Scientist: The target is a DUF222 domain-containing protein from Acidimicrobiia, possibly just one domain of it: MTSYEDLIAAAEHDYARGEFKRAHITFGEALACGGPANYCRRMRGICSRRVGEQRLQKAIDHPDHPAAFLNQAAKWLAKSEANLEAALEDASDGERGQIRLEQARTEETIARFVKMSGGDPERRLAAARSHRQEGLEPLPQP

The starting design is a 73-residue minibinder: MSKKDELDSLGKVLIDYVSDLDPDDEDNPIDEEDRKFILSAAKILKENIELTSLEPELMKAIDEFDDYLDKNR

The predicted pose of the binder on its target:
Amino acid sequence: MTSYEDLIAAAEHDYARGEFKRAHITFGEALACGGPANYCRRMRGICSRRVGEQRLQKAIDHPDHPAAFLNQAAKWLAKSEANLEAALEDASDGERGQIRLEQARTEETIARFVKMSGGDPERRLAAARSHRQEGLEPLPQP
Amino acid sequence: MSKKDELDSLGKVLIDYVSDLDPDDEDNPIDEEDRKFILSAAKILKENIELTSLEPELMKAIDEFDDYLDKNR
């Protein structure tokens, strides 16, 4: 019998070891078992960004044939965007800032992807700066 | 760049890409563009296997990819 608490502990262990794809999957299982939605989604967003980063590094490591790894990076970075946006919708006041800072990190990683793909990264870098500013702003008190 | 170097470069990509595939990960299937690329690379590498320095690793990775496709049709 596996509770969402056990699944979260396993996912956090995998995350600490750099096994980000496994962690991403296991946080998804915890979410399906009723785990805290904004935490699991925030962590899935972080994990999928880290997988995307690993795929970008593989593209760098294989400069003659980077396209398949760039395709994978794009897929995982899109998962990061979706998970962090979903986490933001459910966030408490105390969690919102953390999620915005992670959105900024994902935009910065997407900017790297765009630059490696021959595009102009400035739109994504501007979005990252906007998220960082929003993540540092105090929330209104009720 | 020699033909051997080009084949070894392509082979290292195939090996590294296949190492990331998990047939039990139903949420993250291989996309069609990547599947076509790896199949094409495998064909080229098999047709030129005697020119590479990676033959045992390549044949293992190609077999693993074939097994992945059988499980994830």
């Amino acid at each position: 019998m596996t509770s969402y608490e056990d699944l979260i502990a396993a996912a956090e262990h995998d995350y600490a070891r750099g096994e980000f794809k496994r962690a991403h999957i296991t946080f998804g299982e915890a979410l399906a078992c009723g785990g805290p939605a904004n935490y699991c989604r925030r962590m899935r967003g972080i994990c999928s960004r880290r997988v995307g980063e690993q795929r970008l590094q593989k593209a760098i490591d294989h400069p003659d044939h980077p396209a398949a790894f760039l395709n994978q990076a794009a897929k995982w970075l899109a998962k990061s965007e979706a998970n962090l946006e979903a986490a933001l919708e459910d966030a408490s006041d105390g969690e919102r800032g953390q999620i915005r800072l992670e959105q900024a990190r994902t935009e910065e990683t997407i900017a790297r992807f765009v630059k490696m793909s021959g595009g102009d990264p400035e739109r994504r870098l501007a979005a990252a700066r906007s998220h960082r500013q929003e993540g540092l702003e105090p929330l209104p008190q009720p | 760049m020699s033909k051997k170097d080009e084949l070894d470069s392509l082979g290292k990509v195939l090996i590294d890409y296949v190492s990331d595939l998990d047939p039990d990960d139903e949420d993250n299937p291989i996309d069609e563009e990547d599947r076509k690329f790896i199949l094409s690379a495998a064909k080229i590498l098999k047709e030129n296997i005697e020119l590479t320095s990676l033959e045992p690793e390549l044949m293992k990775a190609i077999d693993e990819f074939d097994d992945y496709l059988d499980k994830n049709r």

How does it sit?

Colleague: Every structure and outcome here is computed, not measured. The binder's first helix lays L10, V13 and Y17 across target H62, H65, A68 and F69. Its S9 hydrogen-bonds to target D64, while D16 and D20 form salt bridges with target K58, and D20 also with R55. A loop and the second helix reach target N71, K75 and W76. I'll call the best design so far the parent.

Scientist: True or false: swapping S9E+K12G+V13N+D16Y in the binder leaves predicted binding about equal?

Colleague: False; it is far worse, with no reliable placement on the target. D16Y removes the charge paired with target K58, V13N makes a hydrophobic contact polar, and S9E puts an acid beside target D64. Any could contribute.

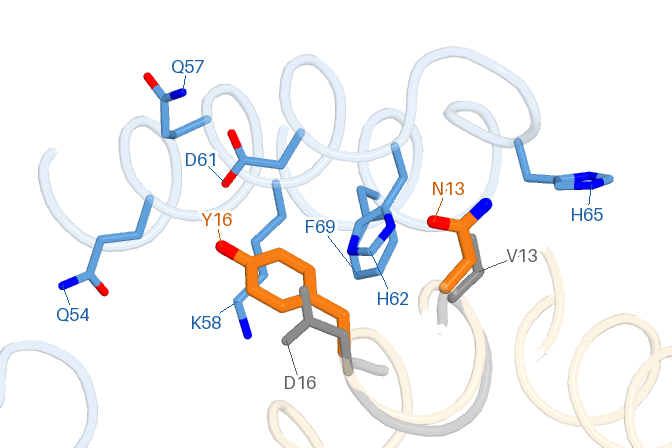
D16Y and V13N on the parent's pose near target K58, H62, H65 and F69, with old side chains gray, new ones orange and target residues blue. Each close-up shows one of several predicted models, with close polar atoms joined by dashes; the discussion ignores those that don't recur across predictions.

Scientist: Does Y17S+E33S+D34P improve predicted recognition?

Colleague: No, it worsens greatly, and the docking becomes uncertain. Serine cannot cover target A68, F69 and Q72 as the binder's Y17 does. Proline gives up D34's hydrogen bond to target N71 and may distort the second helix.

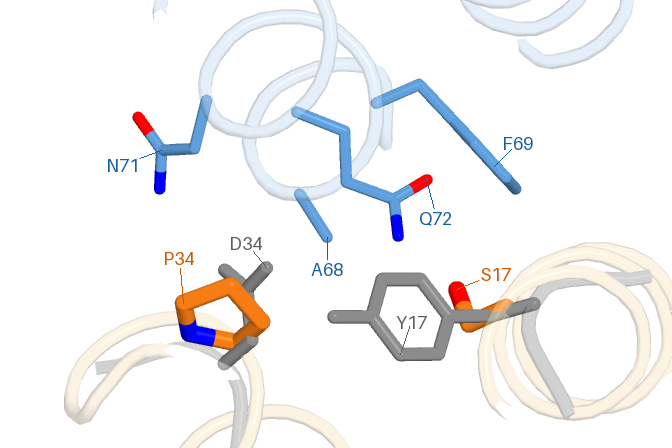
Y17S and D34P on the parent's pose, with target A68, F69, N71 and Q72.

Scientist: Is M1Q+D22R+D31P+F37V predicted to improve on the parent?

Colleague: No, it is a large step backward, without a dependable pose. Binder F37 rests against target A68, which valine may not reach. The other three only graze the target, though D22R brings positive charge near its K21.

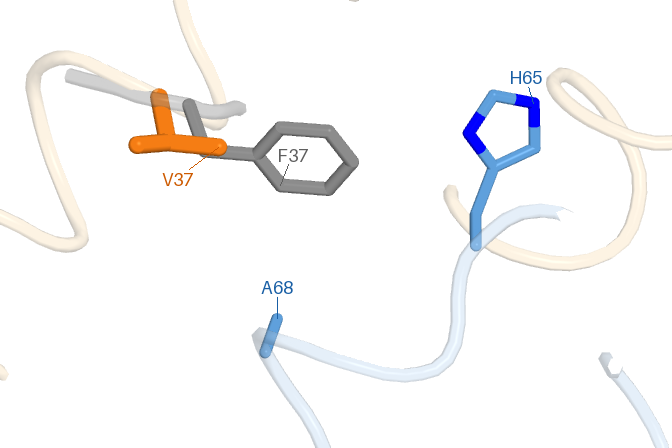
F37V on the parent's pose, with target H65 and A68.

Scientist: Would N28D be worth keeping?

Colleague: Yes, predicted binding improves, and this becomes the parent. The binder's loop residue stays against target W76 and trades a hydrogen bond to K79 for salt bridges with K21 and K75. A negative charge seems to suit this lysine-rich patch.

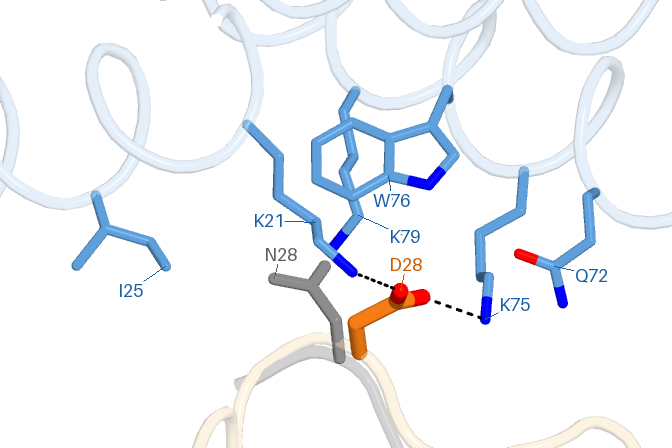
N28D among target K21, K75, W76 and K79.

Scientist: Is the predicted effect of S9A+V13I+Y17L+D25A on affinity positive, negative or null?

Colleague: Strongly negative, with no convincing complex. The alanines remove the binder's hydrogen bond to target D64 and salt bridge to K21. Positions 13 and 17 stay hydrophobic but change shape against target F69, so the blame cannot be assigned.

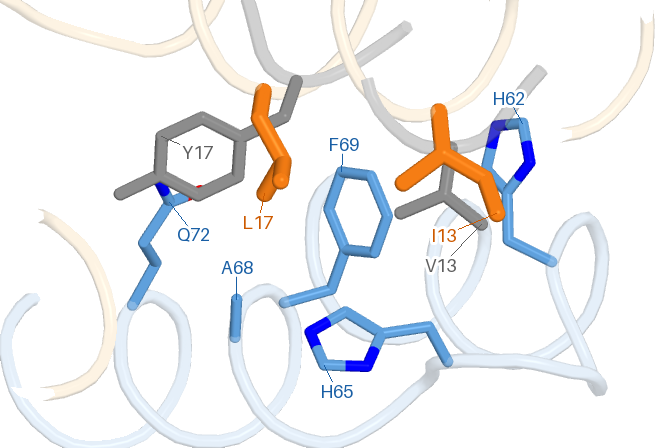
Y17L and V13I with target H62, H65, A68, F69 and Q72.

Scientist: Suppose I claim that D28Y and the parent bind about equally.

Colleague: The prediction disagrees; it binds far worse. Tyrosine lies against target K75, A78 and K79, abandoning both salt bridges and W76. The binder shifts, gaining backbone hydrogen bonds but losing its S9 and L10 contacts with target D64 and H65. A small polar residue apparently fits better.

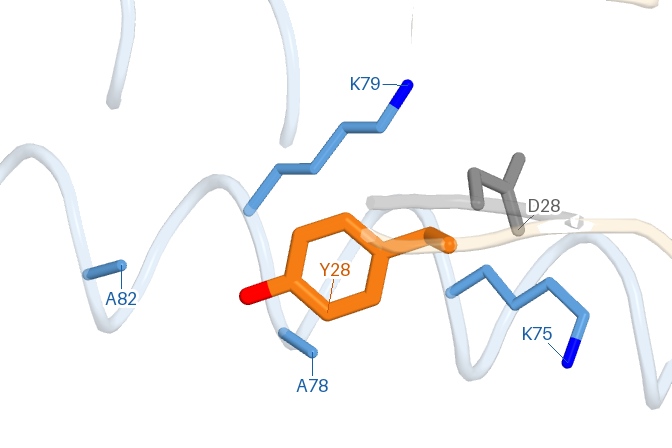
D28Y with the parent laid onto the new pose, near target K75, A78 and K79.

Scientist: Does L10I+D16E+D31S+F37W give better recognition?

Colleague: No, predicted recognition falls sharply, and no pose is trustworthy. D16E keeps the charge but lengthens a side chain fitted among target K58, H62 and F69. L10I and F37W both reshape contacts with target H65. Even conservative swaps may be disruptive together.

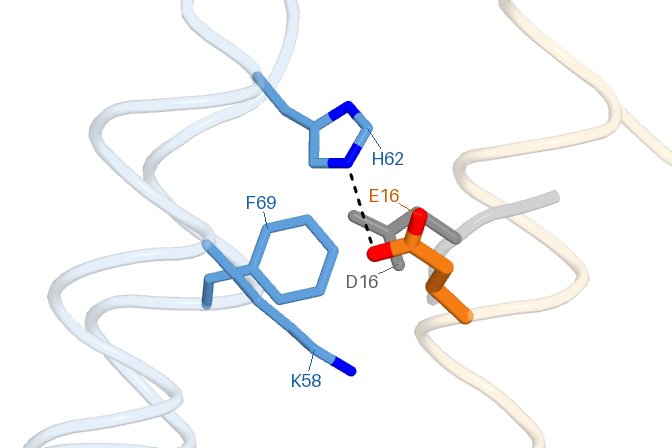
D16E with target K58, H62 and F69.

Scientist: Is D5E+V13A+S19P an advance on the parent?

Colleague: Yes, a predicted improvement, so it carries forward. Binder A13 still touches target H62 and H65 but leaves F69, and D16 gains a backbone hydrogen bond to target K58. E5 and P19 make no consistent contact. The smaller alanine may let the helix settle, though no design isolates it.

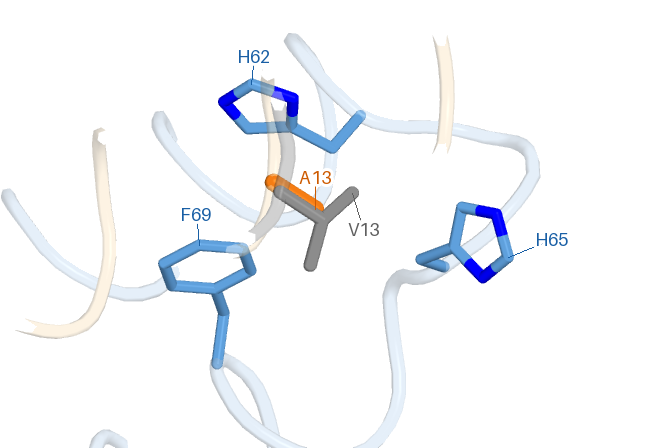
V13A with target H62, H65 and F69.

Scientist: Would K12A+D31F+E33K+F37Y be worth adopting?

Colleague: No, predicted binding declines steeply, leaving the placement unresolved. E33K reverses a charge near the target's lysine-bearing helix, and F37Y adds a hydroxyl at the nonpolar contact with target A68. Binder K12 and D31 make only glancing contacts, so the cause is unclear.

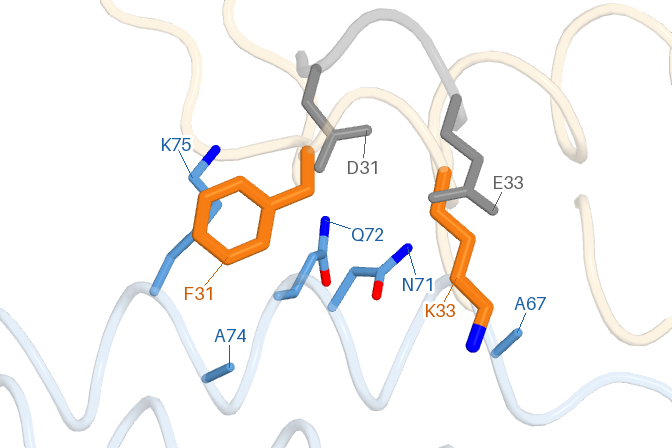
D31F and E33K on the parent's pose, with target A67, N71 and K75.

Scientist: Which way does D16E+D20S+D28W+E33L move affinity?

Colleague: Far downward in the prediction, with no credible docking. The binder gives up D20's salt bridges to target R55 and K58 and D28's to K75, while D16 lengthens. Losing so much charge pairing is a plausible cause.

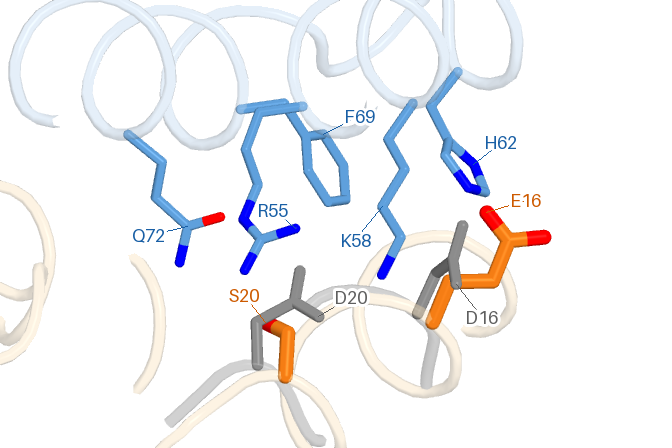
D16E and D20S on the parent's pose, with target R55, K58 and H62.

Scientist: True or false: M1K+D31Y+E50G+D66E binds about as well as the parent?

Colleague: False; it is predicted to bind better and becomes the parent. Two marginal contacts become substantial: binder K1 forms a salt bridge with target D64, and Y31 lies against target N71 and K75. Binder D34 also nestles against N71. G50 and E66 are off the interface, so the new contacts are the likelier explanation.

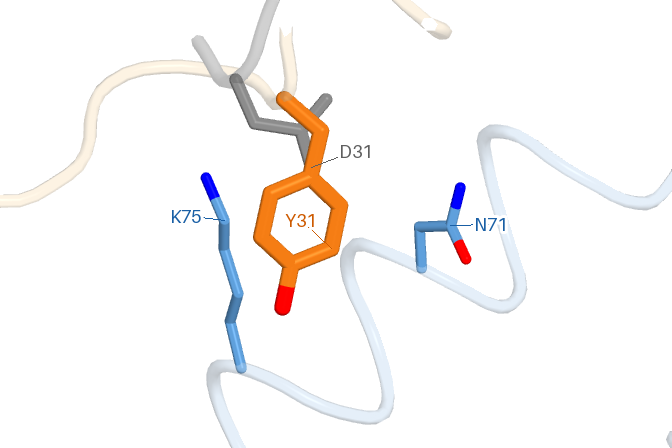
D31Y with target N71 and K75.

Scientist: Does M59K improve recognition?

Colleague: No, predicted recognition worsens. This position in the binder's third helix has no lasting target contact with either side chain. Binder E33 even gains a hydrogen bond to target N71, so the contacts don't explain the decline.

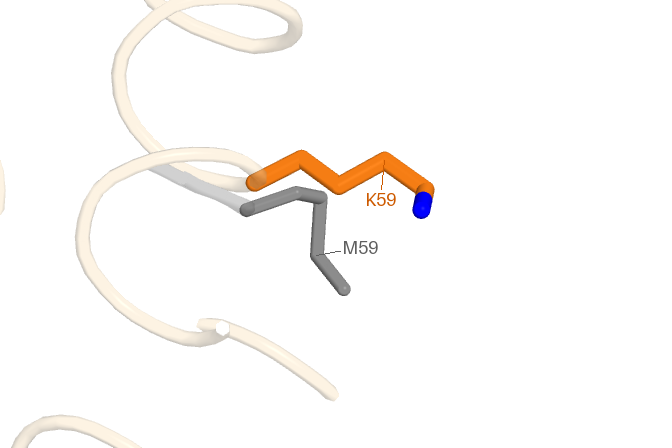
M59K, with no target residue close enough to draw.

Scientist: Does M59K+D67N+D70E beat the parent?

Colleague: No, they are predicted to be roughly equal, and the parent stays. All three lie away from the target. The E33 hydrogen bond appears again, and binder D28 gains a salt bridge to target K79. The added swaps may offset M59K indirectly.

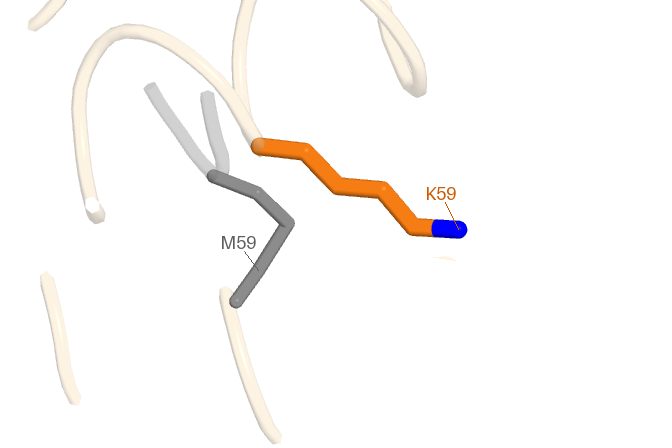
M59K in the triple swap, with no target residue in range.

Scientist: Is L10I+D16E+P29A+Y31S worth keeping?

Colleague: No, predicted binding drops heavily, and the pose is uncertain. Y31S removes the ring against target N71 and K75, and P29A may loosen a loop whose backbone bonds to K75. Every design containing D16E has fared badly, though always with other swaps.

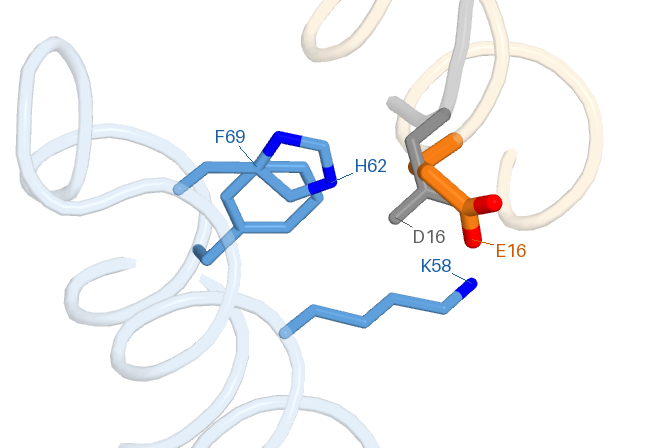
D16E beside target K58, H62 and F69.

Scientist: Is the effect of L14F+E26K+I38L+D67N positive, negative or null?

Colleague: Positive in the prediction, making this the parent. None of the four contacts the target consistently, but the binder's loop engages differently. D22 and D25 gain salt bridges to target K75, D25 hydrogen-bonds to Q72, and P29 loses its backbone bond to K75. Changed packing within the binder might reposition the loop.

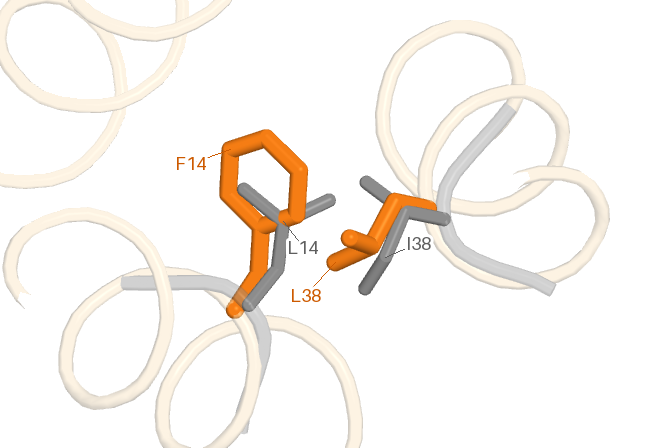
L14F and I38L, with no target residue close enough to draw.

Scientist: My claim is that K1Y+A13T+Y17D+D25Y roughly matches the parent.

Colleague: False; predicted binding is far worse, with no settled placement. The salt bridges to target D64 and from binder D25 to K75 are given up. Y17D substitutes a charge for the ring over target A68 and F69, and A13T adds branching beside the target histidines.

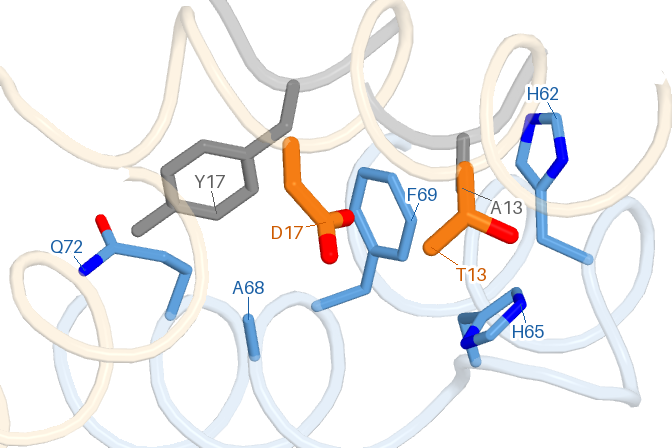
Y17D and A13T on the parent's pose, with target H62, H65, A68 and F69.

Scientist: Does D22M confer better recognition?

Colleague: No, predicted recognition is essentially unaffected, so the parent stands. Methionine only brushes target K21. The salt bridge to target K75 disappears, as do binder D25's bonds to Q72 and K75. Binder D20 and L21 gain backbone hydrogen bonds to target K21, which may compensate.

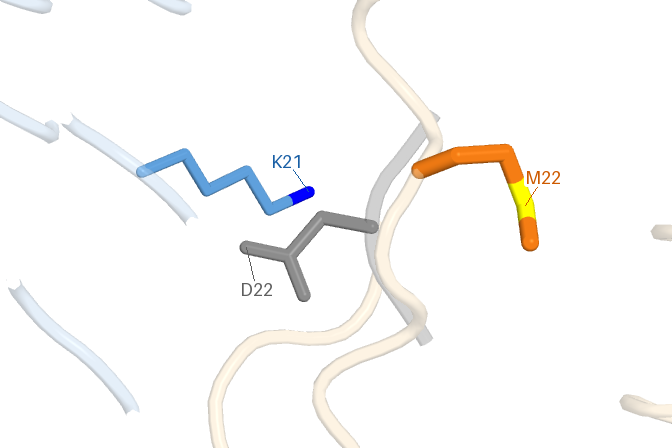
D22M with the parent laid onto the new pose, beside target K21.

Scientist: Is D16Y+L21E+Y31N an improvement?

Colleague: No, it is predicted to be a major step backward, lacking a reliable pose. D16Y removes a like charge near target D61, but also the salt bridge to K58. Y31N sacrifices the ring against target N71 and K75, while binder L21 has little contact to lose.

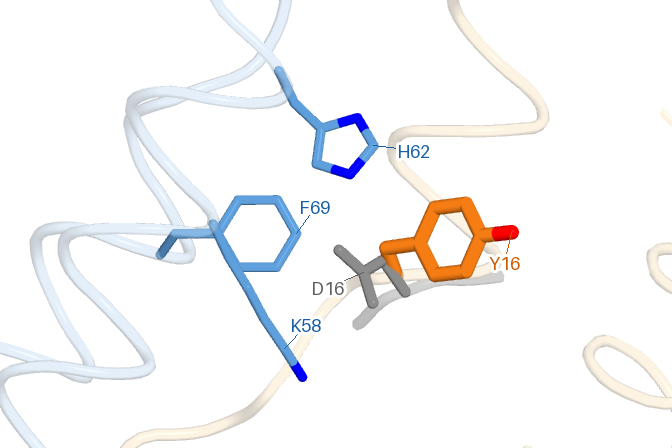
D16Y on the parent's pose, with target K58, H62 and F69.

Scientist: Which design comes out best?

Colleague: The one accumulating N28D, D5E+V13A+S19P, M1K+D31Y+E50G+D66E and L14F+E26K+I38L+D67N. It is predicted to bind far better than the start, with a confidently modelled interface. Its sequence is: KSKKEELDSLGKAFIDYVPDLDPDDKDDPIYEEDRKFLLSAAKILKENIGLTSLEPELMKAIDEFENYLDKNR

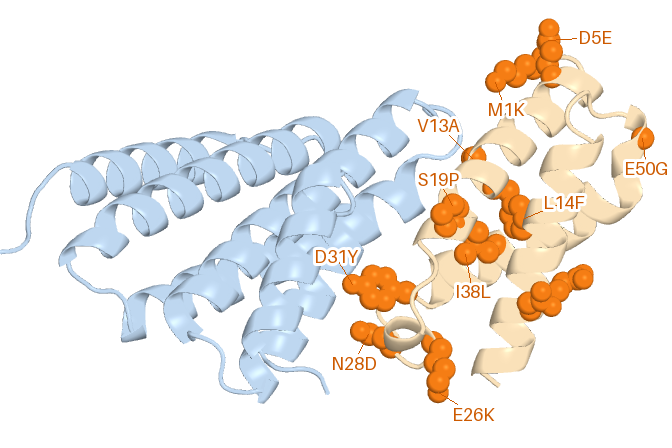
The final complex, with the target pale blue, the binder pale orange and side chains that differ from the start as orange spheres.

Scientist: What does this target want from a binder?

Colleague: The predictions favor a first helix with aspartates at 16 and 20 facing target K58 and R55, and tyrosine at 17 over target A68, F69 and Q72. Leucine at 10, a small nonpolar residue at 13 and phenylalanine at 37 meet the target's histidine patch. Binder K1 and S9 engage target D64, while Y31 and D34 hold target N71.

They also favor an acidic loop near target K75. Aspartate at binder position 28 helps as a single swap, although D22 and D25 supply the salt bridges in the final model, and D22 is replaceable.

They disfavor bulk at 28, lengthening or neutralizing D16, losing the tyrosine rings and stripping several salt bridges at once. Apart from position 28, those warnings come from combined swaps, so each residue's share remains uncertain.